Q: What is the target?

A: It is a sequence from Nostocales cyanobacteria, listed as the dihydrolipoamide acetyltransferase component of the pyruvate dehydrogenase complex, and may be just one domain. The site is mostly helical, with a hydrophobic patch bordered by charged and polar side chains. All structures and binding effects described here are computed, and none is measured.

Q: The target sequence is: MSRPFKIEIAESEEELKKRLQTANLGNQKEKLIMLWWIKSGQVKEQQEIGKRLAKDTSTVTRWLQKYRTGGLHELLEMKKALLCKTQNS

The binder is a nanobody, numbered sequentially along its chain, and starts as: EVQLLESGGGLVQPGGSLRLSCAASGRLFDDASLAWFRQAPGKERELVSEIIVGTVIIYADSVKGRFTISRDNSKNTLYLQMNSLKPEDTAVYYCNAVEPGRGGRDNYWGQGTLVTVSS

Predicted complex (target, then binder):
């Protein structure tokens, strides 16, 4: 039996639903789906999220850490339009 | 209470196609999350595709471009169109429905339909 993870999802199910319905970027959708599964009680283990999204568990762990430290804004990288230190610059 | 019944499974050659159906008896909300899972012999059950909260669709990487999930609300039926089938798609396929806002308490499963892809 895998251990349940502990994380509090600040957004309501209705708020997550609205964001999922309007999300345009693929990786933002996956991050919102992760939060939805957690908030709705459908998934209780990080490994299951990784299996469903075909992501390494380490990727899921990193997403959850970003969410813990900077909420939805940090998790979704809301300020990444033209400013990026890791791309071609 | 909702009951789910899968149909459309069978034996098919590699490269073939099948359409699975999942008929729901009873009421499902329009924004219920509907999914297909599969379980191959000796393996854990895995997500194949899902319509999340009635609008967002995802597919497992292994089936992208080959499988299409859809819903017919007038018939209260979920479908999985499976094209370009491979032996690795052999599994029992399960229909799953989850009502929103229930914390997963209203999570319904069908009994499964067997798909065998073999020459």
């Amino acid at each position: 039996m895998s251990r349940p993870f502990k994380i509090e999802i600040a957004e309501s199910e209705e708020e997550l639903k609205k964001r999922l319905q309007t999300a345009n970027l693929g990786n933002q959708k996956e991050k919102l789906i992760m939060l939805w599964w957690i908030k709705s009680g459908q998934v209780k283990e990080q490994q299951e999220i990784g299996k469903r999204l075909a992501k390494d568990t380490s990727t899921v762990t990193r997403w959850l850490q970003k969410y813990r430290t900077g909420g939805l804004h940090e998790l979704l990288e809301m300020k990444k339009a033209l400013l990026c230190k890791t791309q071609n610059s | 209470e909702v009951q789910l019944l899968e149909s459309g499974g069978g034996l098919v050659q590699p490269g073939g196609s099948l359409r699975l159906s999942c008929a729901a008896s009873g009421r499902l909300f329009d924004d219920a999350s509907l999914a297909w899972f599969r379980q191959a012999p000796g393996k854990e059950r895995e997500l194949v595709s899902e319509i999340i909260v009635g609008t967002v669709i995802i597919y497992a990487d292994s089936v992208k471009g080959r499988f299409t999930i859809s819903r017919d609300n007038s018939k209260n039926t979920l479908y999985l169109q499976m094209n370009s089938l491979k032996p690795e798609d052999t599994a029992v396929y399960y229909c799953n429905a989850v009502e929103p806002g229930r914390g997963g308490r209203d999570n319904y499963w069908g009994q499964g339909t067997l798909v065998t892809v073999s020459s």

How do they meet?

A: The binder's CDR2 loop covers the target's Leu20, Ile33, Trp36 and Trp37. Asp31 in CDR1 forms a salt bridge with target Lys17, CDR3 reaches target Glu13, Trp36, Ser40 and Gln42, and the framework meets target Lys51, Arg52 and Ala54. This is the first working design. Each trial makes replacements in the binder and is compared with the working design, the best so far.

Q: Trial 1 changes Thr55 to Leu and Ile58 to Leu, both in CDR2. What happens?

A: The variant is predicted to bind more weakly. Leu55 still touches the target's Gln21, but Leu58 leaves Trp37 and only grazes Leu53, while binder Val56 loses target Leu20. Leucine branches differently from isoleucine, which may spoil the fit.

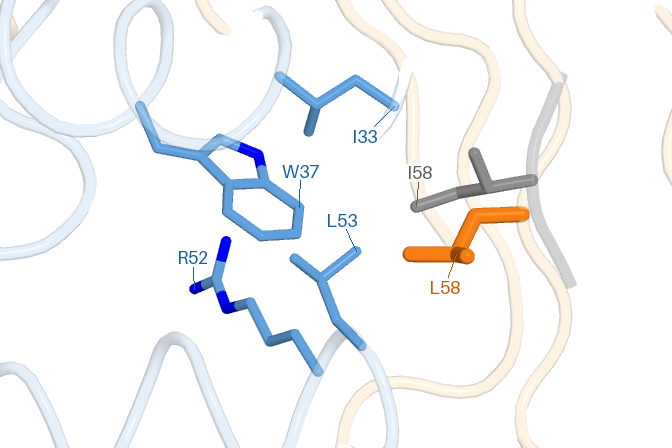
Ile58 to Leu near target Trp37 and Leu53, with the old side chain gray, the new one orange and target residues blue. Dashes in these pictures mark polar contacts in a single prediction; the description keeps to bonds found in a majority of the models.

Q: What about Thr55 to Ser with Val56 to His in trial 2?

A: Predicted binding is far weaker. The original residues rest against the target's Gln21 and Leu20 respectively, and the variant cannot be placed reliably. A polar histidine may be a poor partner for Leu20.

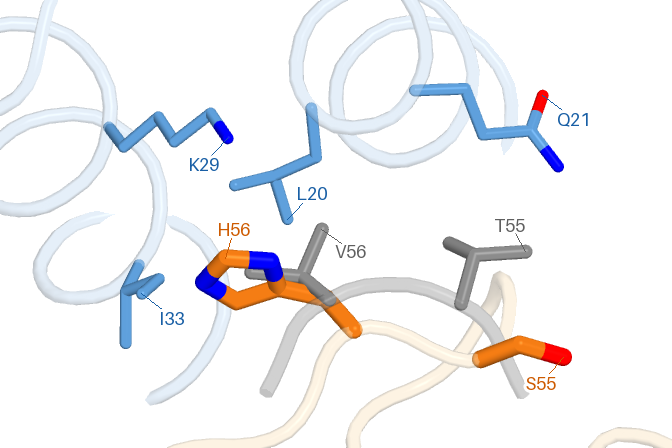
Val56 to His and Thr55 to Ser, with target Leu20 and Gln21.

Q: Trial 3 takes Ile52 to Met and Val53 to Glu, also in CDR2. The result?

A: This pair is predicted to bind much more weakly. Ile52 normally meets target Ile33, and Val53 lies against Lys17 and Trp36. No dependable arrangement emerges, perhaps because glutamate puts a charge against a hydrophobic surface.

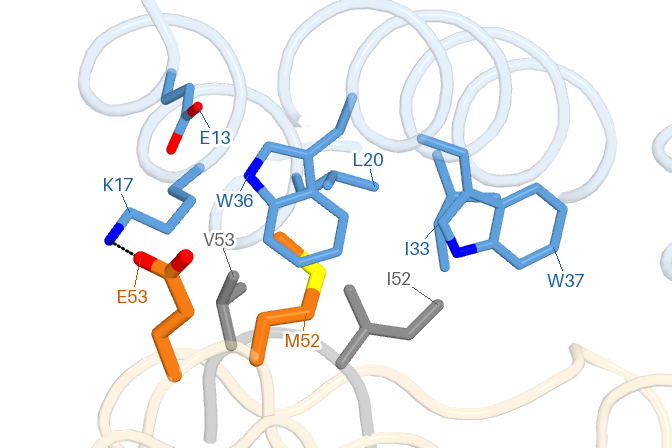
Ile52 to Met and Val53 to Glu, with target Lys17, Ile33 and Trp36.

Q: And trial 4, Ile52 to Thr with Gly103 to Ile?

A: Binding is expected to be much weaker, and the binder's position becomes uncertain. Threonine offers the target's Ile33 less hydrophobic surface. Gly103 in CDR3 only skims target Glu13, Ser40 and Gly41, but isoleucine could restrict the loop's shape.

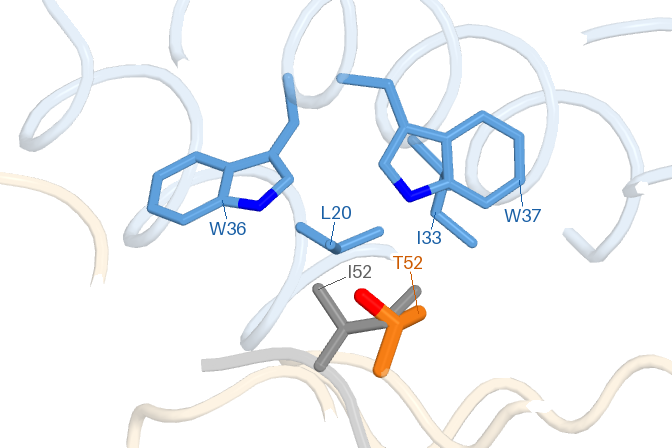
Ile52 to Thr beside target Leu20, Ile33 and Trp36.

Q: Trial 5 is Val53 to Lys alone. How does it fare?

A: It is predicted to bind far more weakly. Valine's contacts with target Lys17 and Trp36 give way to an uncertain complex. Repulsion between the new lysine and Lys17 is a plausible cause.

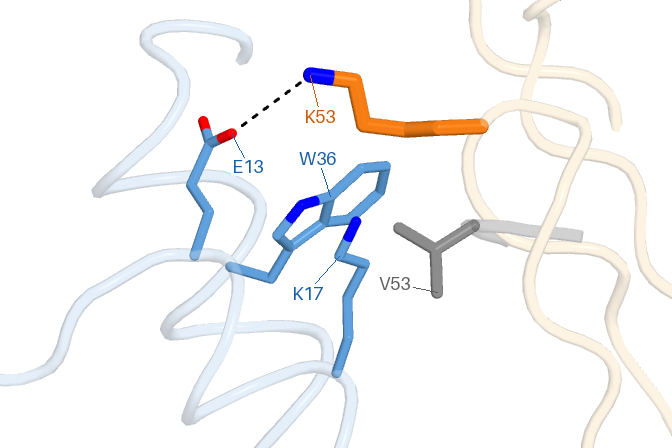
Val53 to Lys near target Glu13, Lys17 and Trp36.

Q: In trial 6, CDR3 has Pro100 to Val, Gly101 to Asn and Gly103 to Val. What follows?

A: A large drop in predicted binding follows, with no trustworthy placement. In the working design, Pro100 leans on target Trp36 and the Gly101 backbone hydrogen-bonds to Glu13. Replacing proline and glycines may alter the turn supporting those contacts.

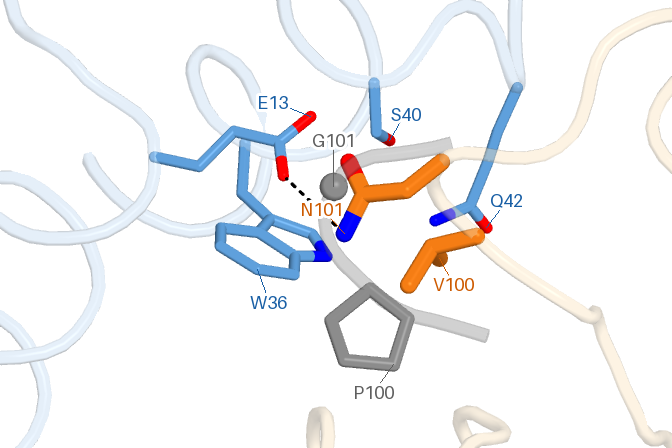
Pro100 to Val and Gly101 to Asn, with target Glu13 and Trp36.

Q: What do Asp31 to Ser and Thr55 to Asp do in trial 7?

A: The nanobody is predicted to bind much more weakly. Serine cannot keep the salt bridge to target Lys17, and aspartate brings a charge to where threonine meets Gln21. The new arrangement is too uncertain to show which matters.

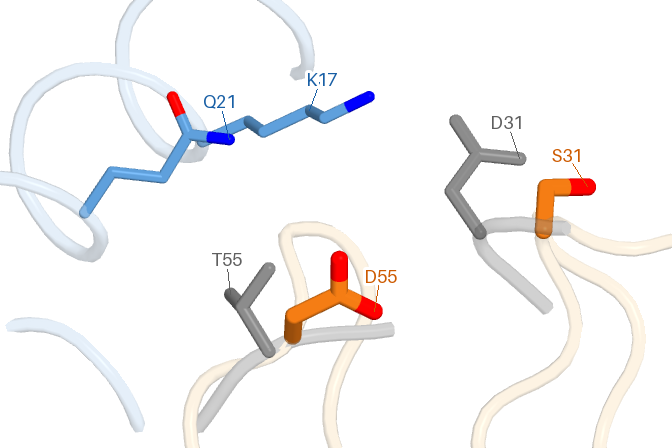
Asp31 to Ser and Thr55 to Asp, with target Lys17 and Gln21.

Q: Trial 8 combines Glu50 to Gln, Thr55 to Gly and Gly104 to Pro. What is the effect?

A: Modelled binding weakens greatly, and no clear complex forms. Glu50 in CDR2 only brushes target Trp37, Gln42 and Arg52, while Thr55 touches Gln21. Gly104 shares a backbone hydrogen bond with target Ser40, which proline, rigid and lacking an amide hydrogen, might disrupt.

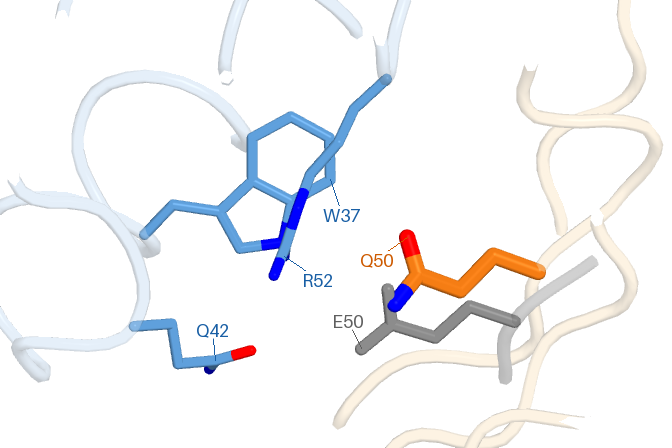
Glu50 to Gln near target Trp37, Gln42 and Arg52.

Q: How about Asp31 to Glu and Thr55 to Ser in trial 9?

A: Together they are predicted to bind more weakly. Glu31 keeps the salt bridge to target Lys17 but not the close packing, and Ser55 lets go of Gln21. Binder Ile58 also moves from Trp37 to Ile33. Preserving charge and polarity apparently does not preserve the fit.

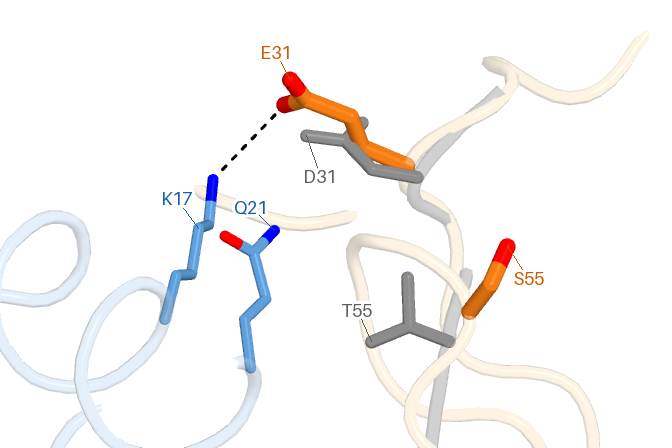
Asp31 to Glu and Thr55 to Ser beside target Lys17 and Gln21.

Q: Trial 10 is Val53 to Phe alone. How does it fare?

A: It is predicted to bind more tightly and becomes the working design. Phenylalanine keeps valine's contacts with target Lys17 and Trp36 and also reaches Leu20. The ring probably covers more of the hydrophobic patch.

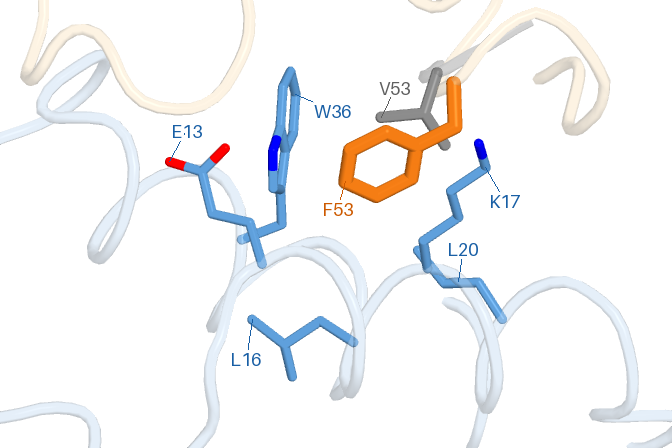
Val53 to Phe among target Lys17, Leu20 and Trp36.

Q: Trial 11 takes Phe53 to Gly and, in CDR3, Arg105 to Tyr. What happens?

A: Predicted binding tightens, and both replacements are carried forward. Gly53 gives up the ring's packing and merely brushes target Lys17. Where Arg105 has no lasting contact, tyrosine hydrogen-bonds to Glu13 and lies against Trp36 and Ser40, which may more than compensate.

The binder also shifts. Its Glu50 gains a hydrogen bond to target Trp36, its Leu47 trades packing against Arg52 for a backbone hydrogen bond, and its Glu44 settles against Lys51. Asp31 loses its salt bridge, and Ile58 leaves target Trp37.

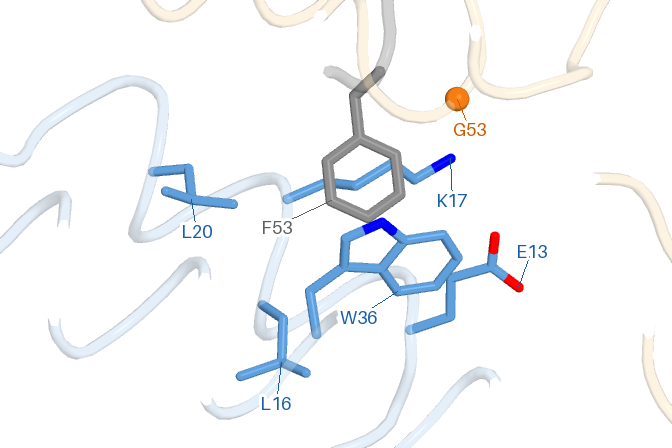
Phe53 to Gly near target Lys17, Leu20 and Trp36.

Q: What comes of Ile52 to Met, Ile58 to Glu and Val98 to Tyr in trial 12?

A: The variant is predicted to bind far more weakly and has no reliable placement. Ile52 now sits among target Lys17, Ile33 and Trp36, Ile58 against Lys29, and Val98 in CDR3 against Gln42. Glutamate near the hydrophobic patch or a crowded tyrosine could be responsible.

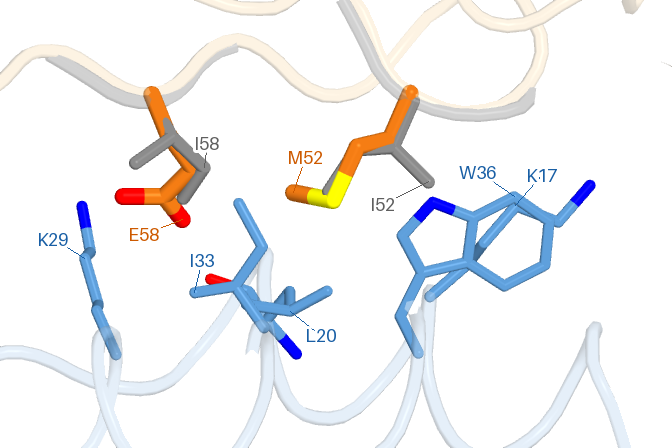
Ile52 to Met and Ile58 to Glu, laid onto the earlier pose, with target Lys29, Ile33 and Trp36.

Q: And Ile52 to Phe, Thr55 to Asp and Ile58 to Tyr in trial 13?

A: This set is predicted to bind more tightly and enters the working design. Phe52 meets target Leu20 and Trp36. Tyr58 extends beyond Lys29 to Glu30 and Ile33, hydrogen-bonding to Glu30. Asp55 has no steady partner, whereas threonine grazes Gln21. The backbone of binder Ile57 gains a hydrogen bond to Lys29, while Glu50 loses its bonds to both tryptophans. The rings may supply the gain, though neither is tested alone.

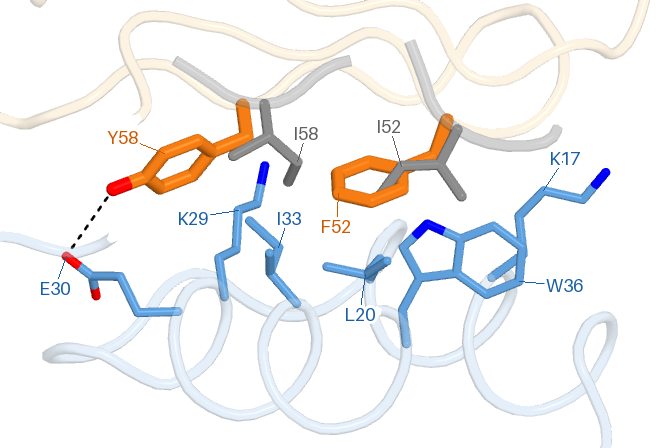
Ile52 to Phe and Ile58 to Tyr, with target Leu20, Lys29, Glu30, Ile33 and Trp36.

Q: Trial 14 changes only Tyr105 to Ser. The result?

A: Much weaker binding is predicted. Tyrosine's hydrogen bond to target Glu13 and its packing against Glu13, Trp36 and Ser40 all disappear. Serine has a hydroxyl too, but presumably lacks the ring's reach and surface.

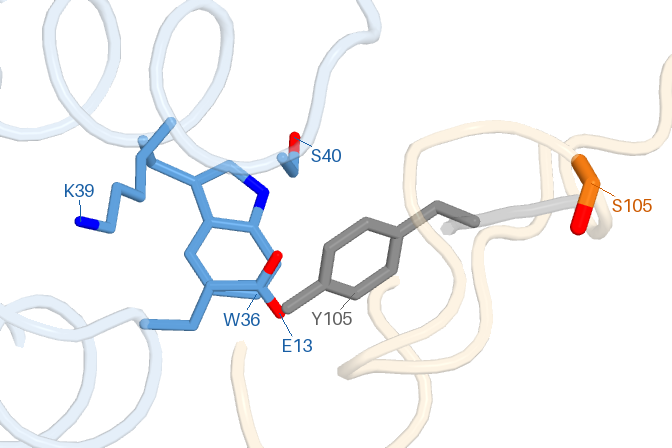
Tyr105 to Ser near target Glu13, Trp36 and Ser40.

Q: What about Gly53 to Met with Val56 to Leu in trial 15?

A: The pair is predicted to bind more weakly. Met53 keeps glycine's backbone hydrogen bond to target Lys17 and adds packing against Glu13, Lys17 and Trp36. Leu56 retains Leu20 and Gln21 but loses Lys17, and binder Ile57 loses its bond to Lys29. The extra bulk may displace the loop.

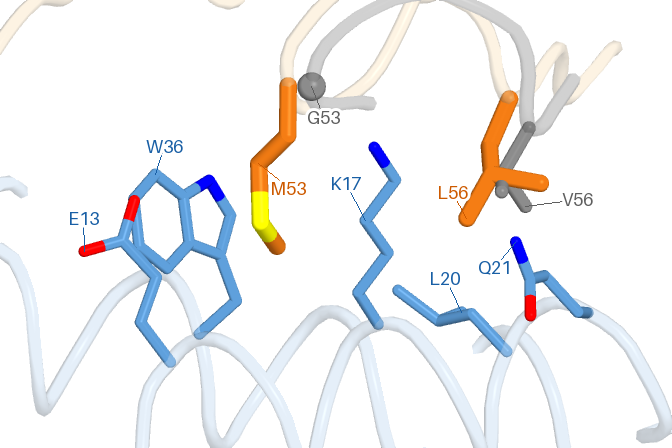
Val56 to Leu and Gly53 to Met, with target Lys17, Leu20, Gln21 and Trp36.

Q: Trial 16 has Ser33 to Trp, Ile57 to Trp and Tyr58 to Asn. What follows?

A: Computed binding falls steeply, leaving the arrangement unresolved. Ser33 in CDR1 only skims target Trp36, and Ile57 binds Lys29 through its backbone. Tryptophans may crowd these positions, and asparagine is unlikely to match tyrosine's coverage of Lys29, Glu30 and Ile33.

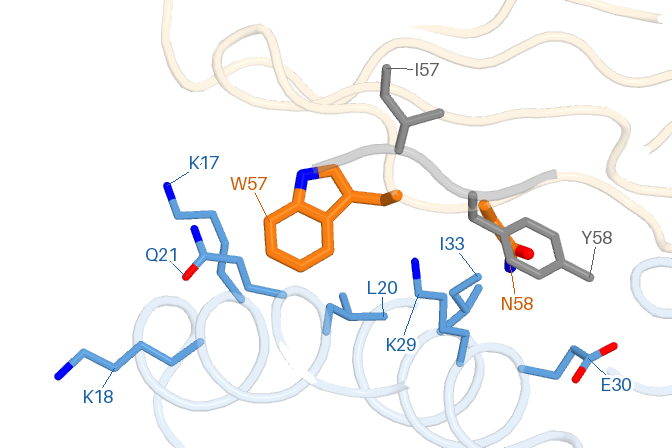
Ile57 to Trp and Tyr58 to Asn, laid onto the earlier pose, with target Lys29, Glu30 and Ile33.

Q: Trial 17 changes only Tyr105 to Thr. The result?

A: It is predicted to bind more weakly. Like serine, threonine loses hold of target Glu13, Trp36 and Ser40, again suggesting that the ring matters. The contacts do not explain why this drop is smaller.

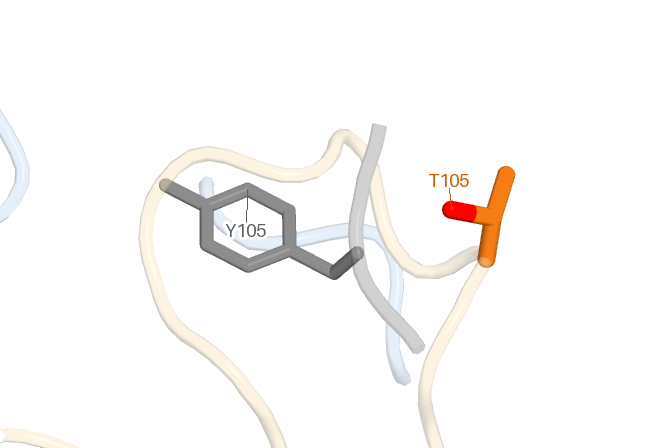
Tyr105 to Thr, with the old binder laid onto the new pose and no target residue near enough to draw.

Q: What do Phe52 to Met and Gly53 to Ser do in trial 18?

A: The nanobody is predicted to bind more tightly, so both join the working design. Met52 keeps target Leu20 and Trp36, adds Lys17 and Ile33, and hydrogen-bonds to Lys17 through its backbone. Ser53 rests against Lys17 in place of glycine's backbone bond. Flexible methionine may fit well with these neighbors, and its earlier setbacks involve other replacements.

Elsewhere, binder Leu47 gains packing against target Arg52, Glu50 bonds to Trp37, and Tyr105 reaches Gln42. Binder Glu44 loses its salt bridge to Lys51, Val56 leaves Leu20, and Ile57 loses its bond to Lys29.

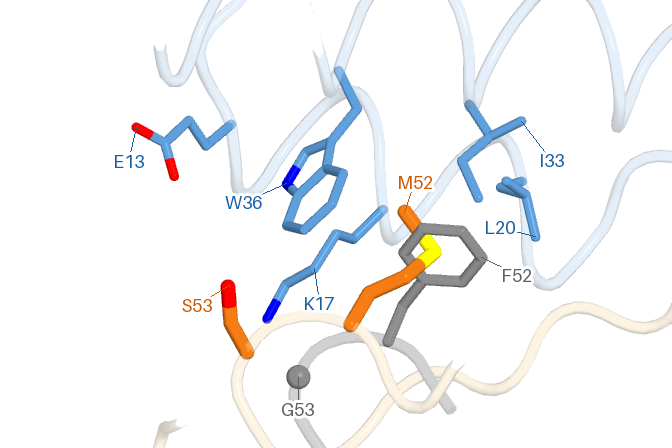
Phe52 to Met and Gly53 to Ser among target Lys17, Leu20, Ile33 and Trp36.

Q: And trial 19, Ser53 to Ala, Val56 to Thr and Tyr58 to Ser?

A: Predicted binding is far weaker, with no dependable placement. Ser53 touches target Lys17, Val56 meets Lys17 and Gln21, and Tyr58 spans Leu20, Lys29, Glu30 and Ile33. Losing that broad ring is a likely contributor, though its effect is not isolated.

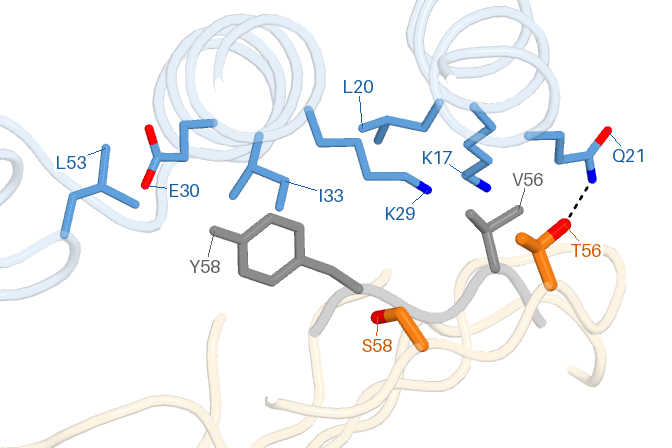
Tyr58 to Ser and Val56 to Thr, with target Lys17, Leu20, Lys29 and Ile33.

Q: Which design is best overall?

A: The one from trial 18, which has a confidently modelled interface and is predicted to bind far more tightly than the start. It carries Ile52 to Met, Val53 to Ser, Thr55 to Asp, Ile58 to Tyr and Arg105 to Tyr.

Its sequence is: EVQLLESGGGLVQPGGSLRLSCAASGRLFDDASLAWFRQAPGKERELVSEIMSGDVIYYADSVKGRFTISRDNSKNTLYLQMNSLKPEDTAVYYCNAVEPGRGGYDNYWGQGTLVTVSS

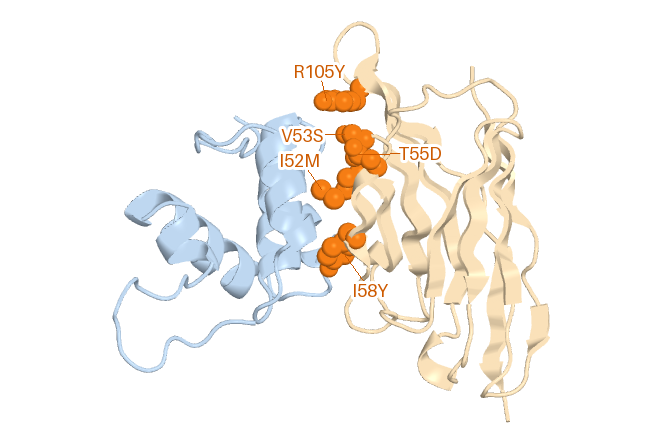
The whole final complex, with the target pale blue, the binder pale orange and side chains that differ from the start as orange spheres.

Q: What does this target want from a binder?

A: The predictions favor hydrophobic coverage of the target's Leu20, Ile33 and Trp36, here from binder Met52 and Tyr58, with Val56 against Lys17 and Gln21. They also favor tyrosine at binder position 105, which finally lies along target Ser40, Gly41 and Gln42 and hydrogen-bonds to the Ser40 backbone. Position 53 depends on context: phenylalanine helps in the starting arrangement, while small residues accompany the later gains.

Around this core, binder Phe37 and Leu47 meet target Arg52, Glu50 bonds to Trp37, and Val98 touches Gln42. Binder Asp55 forms a salt bridge with Lys17 but also lies near the like-charged Glu14, so its benefit is uncertain.

The predictions argue against lysine at binder position 53 and small polar residues at 105. Less certainly, because those replacements come in groups, they disfavor glutamate at 53 or 58, small polar residues in place of Tyr58, and replacing the glycines of CDR3.